# Minibinder mutations against a molybdopterin synthase subunit

The target is the molybdopterin synthase sulfur carrier subunit from an Alphaproteobacteria bacterium.

Target sequence: MPDITIHIQFYGAFRKFGASQSITLASGSNVTQVKQALSETLGALVHDSVLANDNAVLPNSYVFEEDAILCILPPVCGG

Starting binder, the first reference: SHKFSKEFYEKGKKFLKKNQPDLLADVEEAEATGDEVATYELLAKFMRKLGQQYRQTGNEKAEEIEKILAAA

Folding the sequences together gives this model.
Amino acid sequence: MPDITIHIQFYGAFRKFGASQSITLASGSNVTQVKQALSETLGALVHDSVLANDNAVLPNSYVFEEDAILCILPPVCGG
Amino acid sequence: SHKFSKEFYEKGKKFLKKNQPDLLADVEEAEATGDEVATYELLAKFMRKLGQQYRQTGNEKAEEIEKILAAA
């Protein structure tokens, strides 16, 4: 069962925590699990934020089967 | 990716100043490096992803971003 590496670039409010982070998770992990791992560094704001790849913003149910490069963006709506 | 739209650049930064000032700060940091291509592409990435987020939530700001992206 291979682990995968997710590399996350930080932008906006998250830049005070650094430029990026890599995390290792099991293949088949979803965006919610990535956010849970990131929250150890970035805090609770992560849960209201969005993860995106080069093509699209990813829903929480999106599943990763291989290594990925993402960015994290702050939420866009006030509610 | 080598074609630069001044209209897109100015309107995109104005949108970020109003709506996402922390993302504008990231664009300004990129400007300071002097890499105009990388800066333009960062702004475009932000505007595309914000447009998708607003459209998915039904926010009327999606139309504003889409007009700005059309200038790109």

All structures and outcomes here are computed predictions, untested by experiment.

## Candidate 1: Q20->E/K45->A

The binder's loop residue Q20 grazes target P75 and V76, while K45, in helix 3, brushes target Q9 and Y11. The pair is predicted to be harmful. No reliable binding pose emerges. Both mutations make the binder more negative, but such faint contacts do little to explain the result.

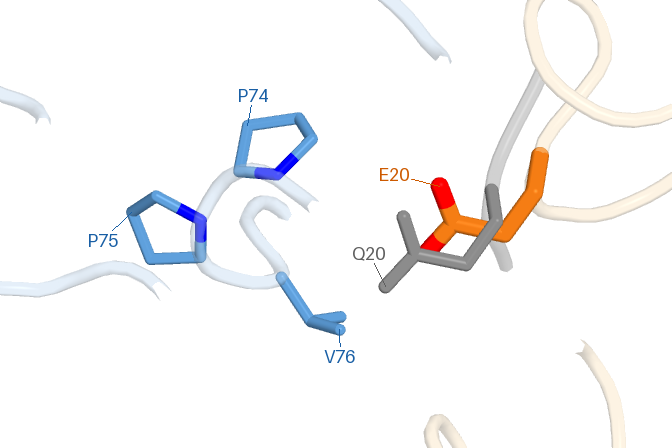
Q20->E near target P74, P75 and V76, with the old side chain gray, the new one orange and target residues blue. The close-ups each come from a single predicted structure, whose polar contacts are dashed; the text goes by what most predictions agree on, which may be fewer bonds.

## Candidate 2: A44->L

A44, in binder helix 3, has no lasting contact with the target. The calculation finds the mutation harmless, though it brings no gain. Leucine also stays clear of the interface, which probably explains the indifference.

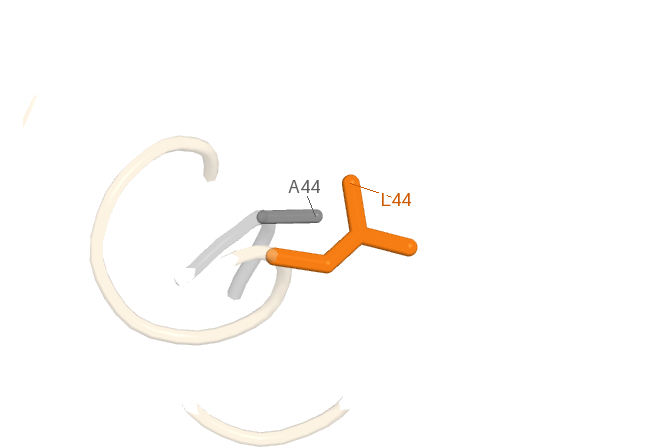
A44->L, with no target residue near enough to draw.

## Candidate 3: L42->Q/K45->R

In helix 3, L42 rests against target Y11 and K45 skims Q9 and Y11. The calculation disfavors this candidate and cannot place it confidently. Polar glutamine may cover the tyrosine ring less well than leucine, although arginine could share the blame.

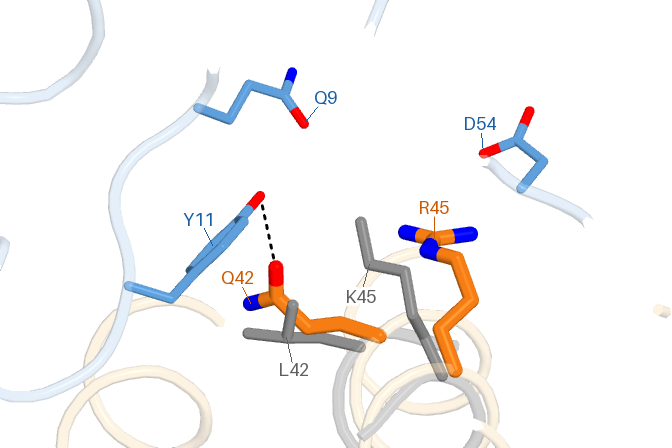
L42->Q/K45->R beside target Q9, Y11 and D54.

## Candidate 4: Q53->V/Q56->N

Further along helix 3, Q53 lies against target V50 and V76, and Q56 just reaches V57. Together the mutations are predicted to be neutral. Valine contacts all of these target valines, while asparagine makes no steady contact. The patch apparently accepts a nonpolar side chain, but the reference stays.

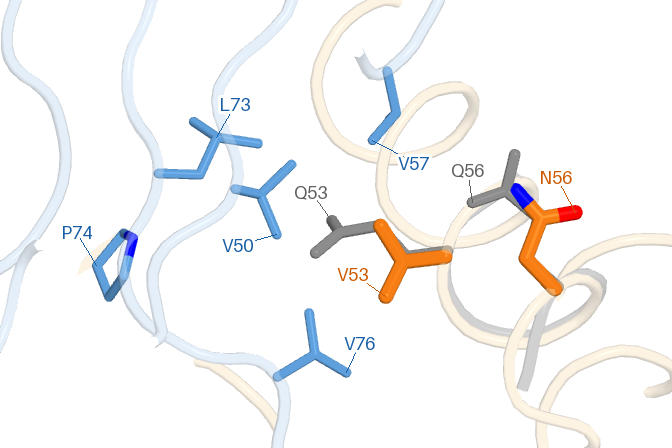
Q53->V/Q56->N with target V50, V57, L73 and V76.

## Candidate 5: D22->L/L23->N

In binder helix 2, D22 sits against target G12 and L23 against Y11. This combination is predicted to be harmful. Its pose is uncertain. Losing leucine's nonpolar cover over Y11 is a plausible cause, but cannot be separated from the mutation at 22.

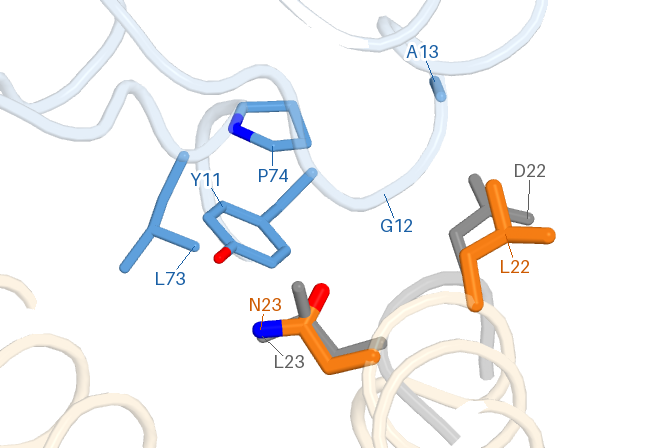
D22->L/L23->N near target Y11, G12 and A13.

## Candidate 6: D26->R/E29->S

Both helix 2 acids form salt bridges with target R15; D26 also contacts Y11 and hydrogen-bonds to the G12 backbone. Replacing them is disfavored by the calculation. No dependable pose remains, perhaps because R15 loses its acidic partners and faces another positive charge.

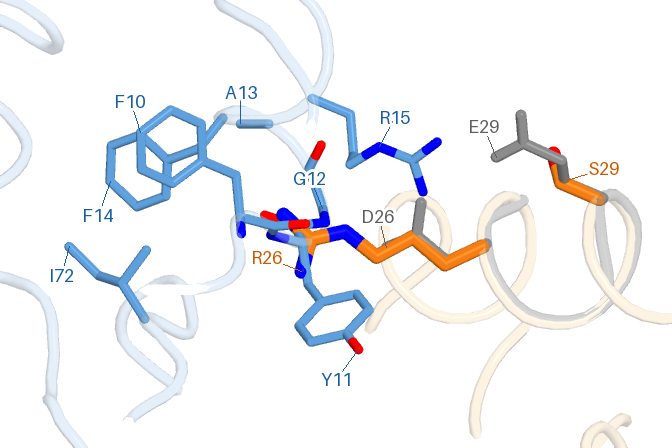
D26->R/E29->S overlaid on the reference pose, near target Y11, G12 and R15.

## Candidate 7: D26->N

Here D26, which touches target Y11, G12 and R15, becomes its uncharged amide counterpart. The mutation is predicted to be harmless, without displacing the reference. Asparagine loses the salt bridge but keeps the Y11 contact and the G12 hydrogen bond. With E29 still available to R15, size and hydrogen bonding seem to matter more here than charge.

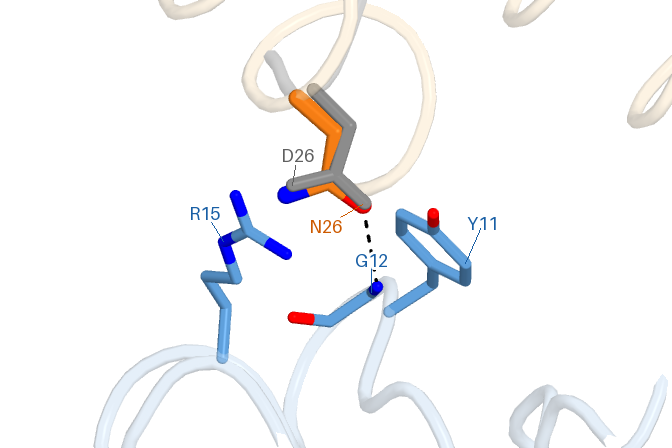
D26->N facing target Y11, G12 and R15.

## Candidate 8: F46->Y

F46, in helix 3, nestles against target Y11 and L73. Adding a hydroxyl to its ring is predicted to be harmful. The model no longer settles on a pose. This largely nonpolar spot may offer the hydroxyl neither room nor a hydrogen-bond partner.

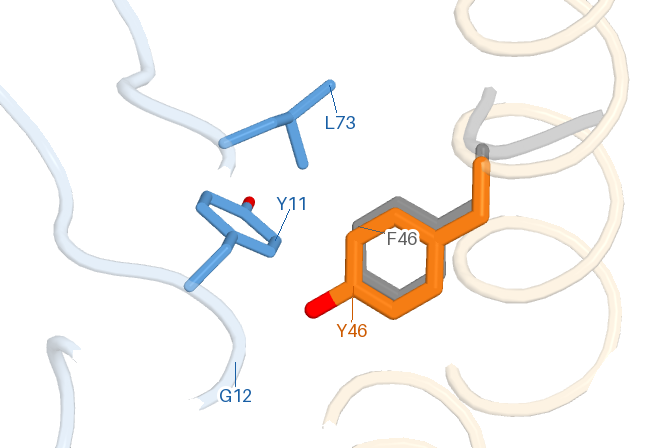
F46->Y beside target Y11, G12 and L73.

## Candidate 9: D22->I/D26->E

Both aspartates meet target G12, and D26 also engages Y11 and R15. The calculation disfavors the pair. With no trustworthy pose, the cause is open: longer glutamate may misalign the backbone hydrogen bond, or branched isoleucine may fit poorly against G12.

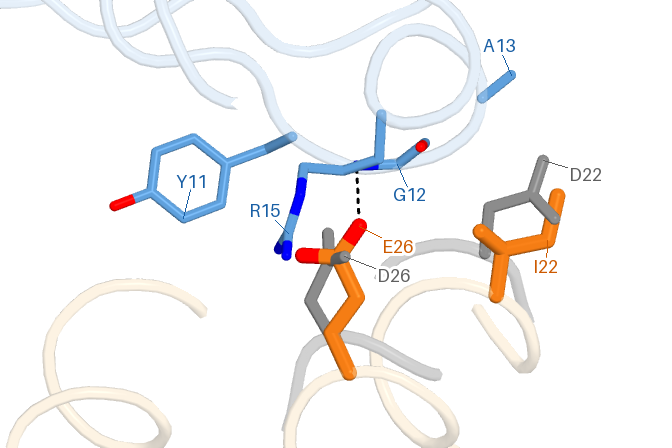
D22->I/D26->E around target Y11, G12 and R15.

## Candidate 10: Y54->L/Q56->V

In helix 3, Y54 leans on target V76, and Q56 lightly touches V57. The predicted effect is neutral, so neither mutation is kept. Leucine preserves the V76 contact, valine has no steady partner, and binder Q20 gains a hydrogen bond to the P75 backbone. An aromatic ring seems dispensable at 54.

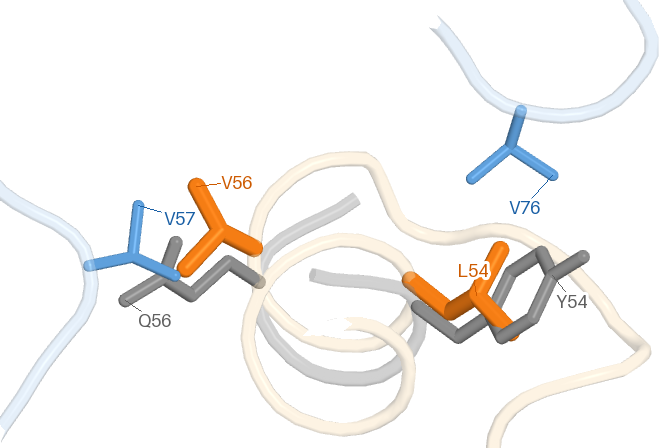
Y54->L/Q56->V next to target V57 and V76.

## Candidate 11: E29->W/L42->W

Binder E29 pairs with target R15, and L42 contacts Y11. Tryptophan at both positions is predicted to be harmful. The complex becomes uncertain, which could reflect the missing salt bridge, crowding at Y11, or both.

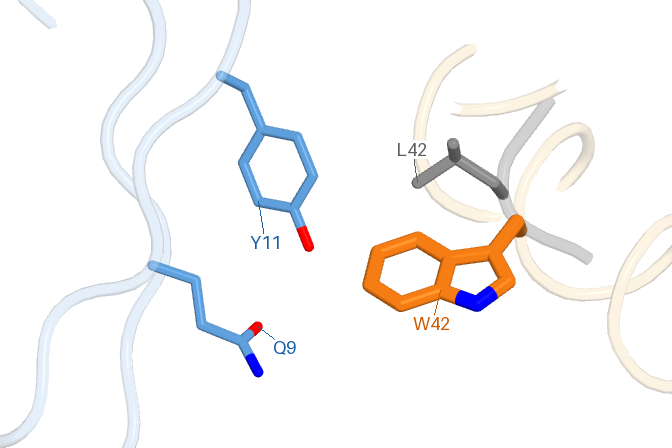
L42->W near target Q9 and Y11.

## Candidate 12: Q20->E/E29->Y

Binder Q20 lies at the edge of target P75 and V76, while E29 offers its charge to R15. This candidate is disfavored by the calculation. It yields no convincing pose. Tyrosine cannot form the salt bridge, but Q20->E also appears in candidate 1, so either mutation may be responsible.

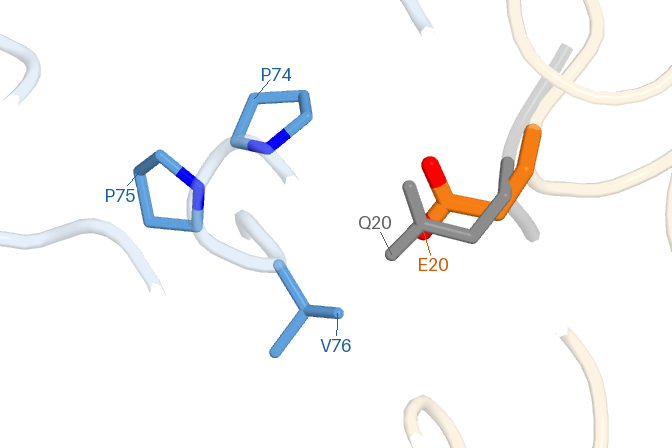
Q20->E alongside target P74, P75 and V76.

## Candidate 13: K45->M/Q53->N

Binder K45 makes only glancing contact with target Q9 and Y11; Q53 touches V50 and V76. The pair is predicted to be helpful and becomes the reference. Methionine settles against Y11, and asparagine retains V50. Elsewhere, binder D26 loses its contact with Y11, and K49 its contact with L73. A flexible, uncharged chain plausibly suits the tyrosine ring, though neither mutation is tested alone.

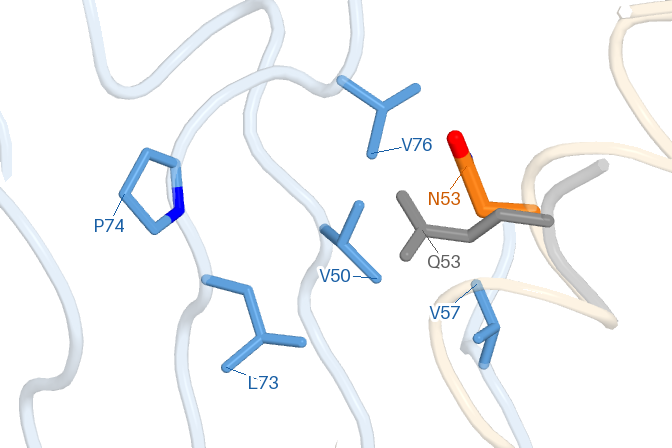
Q53->N near target V50, V57, L73 and V76.

## Candidate 14: D26->W

In the reference, D26 hydrogen-bonds to the target's G12 backbone and pairs with R15. The calculation strongly disfavors tryptophan here. No credible pose is found. Since asparagine is tolerated in candidate 7, bulk and loss of the backbone hydrogen bond are likelier causes than loss of charge.

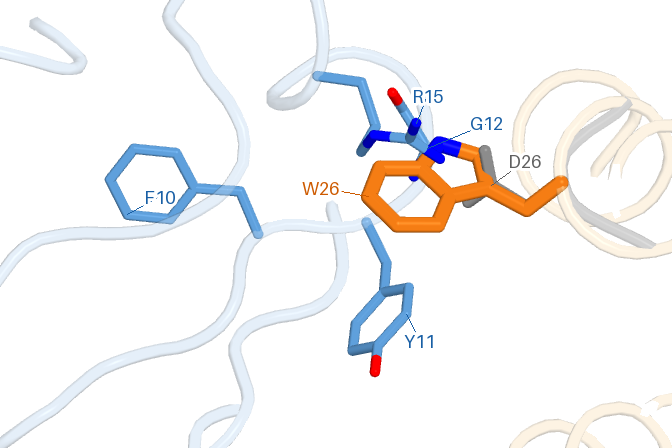
D26->W overlaid on the reference pose, by target F10, Y11, G12 and R15.

## Candidate 15: Y54->I/K61->H

Binder Y54 contacts target V76, and K61, in helix 4, grazes the terminal G78 and G79. The mutations are predicted to be harmful, leaving the pose unresolved. Leucine is accepted at 54 in candidate 10, so isoleucine's branching near the backbone or the loss of lysine may be at fault.

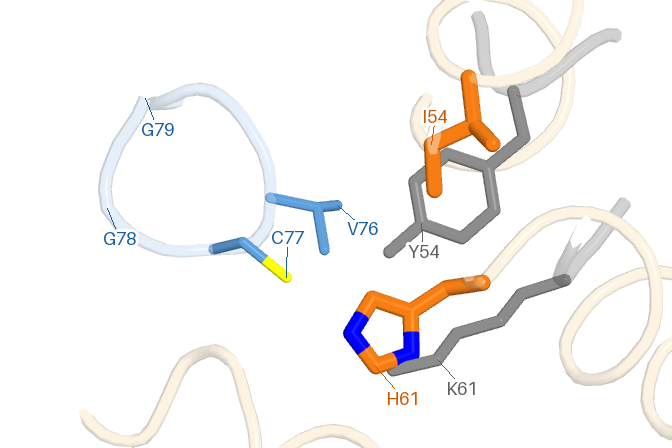
Y54->I/K61->H along target V76, C77, G78 and G79.

## Candidate 16: K49->L

K49, in helix 3, lies against target A52 and V57 and hydrogen-bonds to the backbone of target N53 and D54. Leucine is strongly favored by the calculation and enters the reference.

It gives up those hydrogen bonds and packs against target A52, A56, V57 and L73. Binder R48 and Q52 now hydrogen-bond to the backbone of target D54 and N55, respectively, and binder D26 regains Y11. Leucine probably fills this hydrophobic patch without the cost of partly burying a charge, while its neighbors satisfy the backbone.

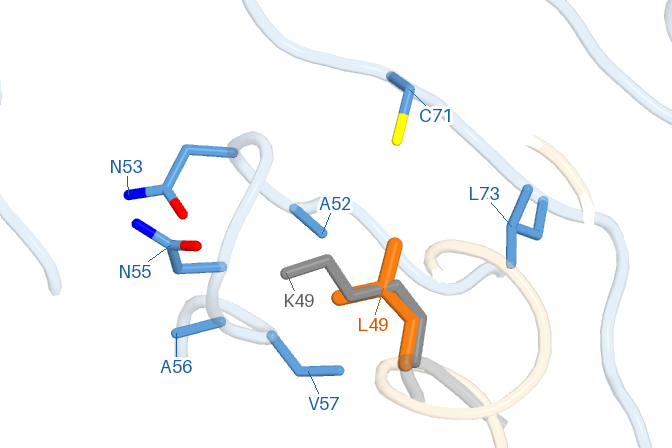
K49->L among target A52, A56, V57 and L73.

## Candidate 17: M45->D

Binder M45 now rests on target Y11 and C71. Aspartate is predicted to be very harmful. It makes no lasting contact, and binder Q52 loses its hydrogen bond to target N55. A short, charged side chain likely cannot cover this surface and may be repelled by nearby target D54.

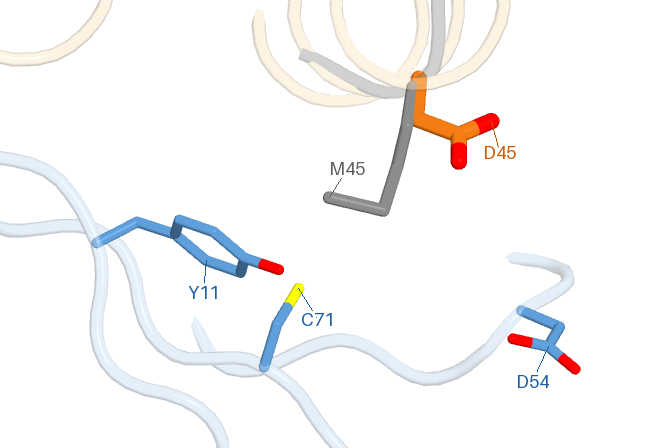
M45->D with target Y11, D54 and C71.

## Candidate 18: N53->M/T57->K

In helix 3 of the current reference, N53 touches target V50 and V76, while T57 has no steady partner. The calculation favors the pair, and both mutations are carried forward.

Methionine spans target V50, V57, L73 and V76. Binder K57 lies against G78 and forms a backbone-to-backbone hydrogen bond with G79. Binder N59 also contacts G78 and hydrogen-bonds to the C77 and G78 backbone. Some packing is lost: binder M45 with C71, L49 with V57, and L50 with V76. Fuller hydrophobic coverage and a better-held target tail may both contribute.

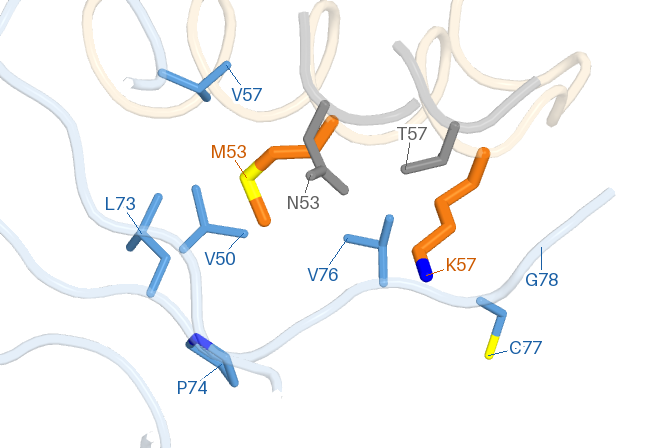
N53->M/T57->K against target V50, V57, L73, V76 and G78.

## Candidate 19: R48->K

R48, in helix 3, hydrogen-bonds to the backbone of target D54. Lysine is predicted to be harmless but no improvement, so arginine stays. The lysine touches and hydrogen-bonds to target N55 instead, suggesting that either long, basic side chain can serve this polar loop.

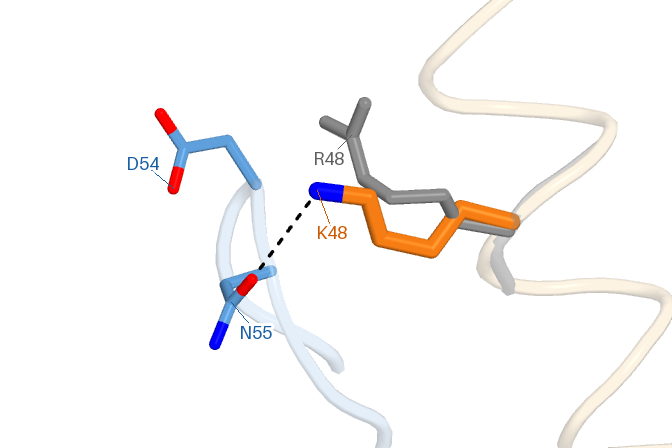
R48->K beside target D54 and N55.

## What the target wants from a binder

Candidate 18 is the best design overall. It carries K45->M/K49->L/Q53->M/T57->K and is strongly favored over the start, with a confidently predicted interface.

Final sequence: SHKFSKEFYEKGKKFLKKNQPDLLADVEEAEATGDEVATYELLAMFMRLLGQMYRQKGNEKAEEIEKILAAA

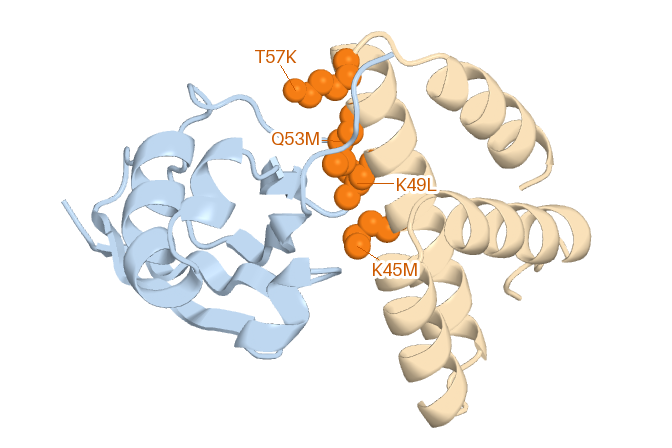
The final complex, with the target pale blue, the binder pale orange and the side chains changed from the start as orange spheres.

The predictions favor nonpolar coverage of two neighboring surfaces. Target Y11 is surrounded by binder L23, L42, M45 and F46. The patch formed by target V50, A52, A56, V57, L73 and V76 takes binder L49 and M53, with tyrosine or leucine at 54. Leucine at 49 is the clearest gain from a single mutation.

Around these surfaces, the predictions favor polar partners. Binder position 26 suits a small hydrogen-bonding residue, aspartate or asparagine, against the target's G12 backbone, with binder D22 alongside and E29 facing target R15. Binder R48 and Q52 hold the backbone of the target's D54–V57 loop, while K57 and N59 hold its terminal tail.

The calculation argues against tryptophan at binder position 26, aspartate at 45, tyrosine at 46 and a return to lysine at 49. Replacing L23, E29 or L42 also looks risky, although that evidence comes only from paired mutations.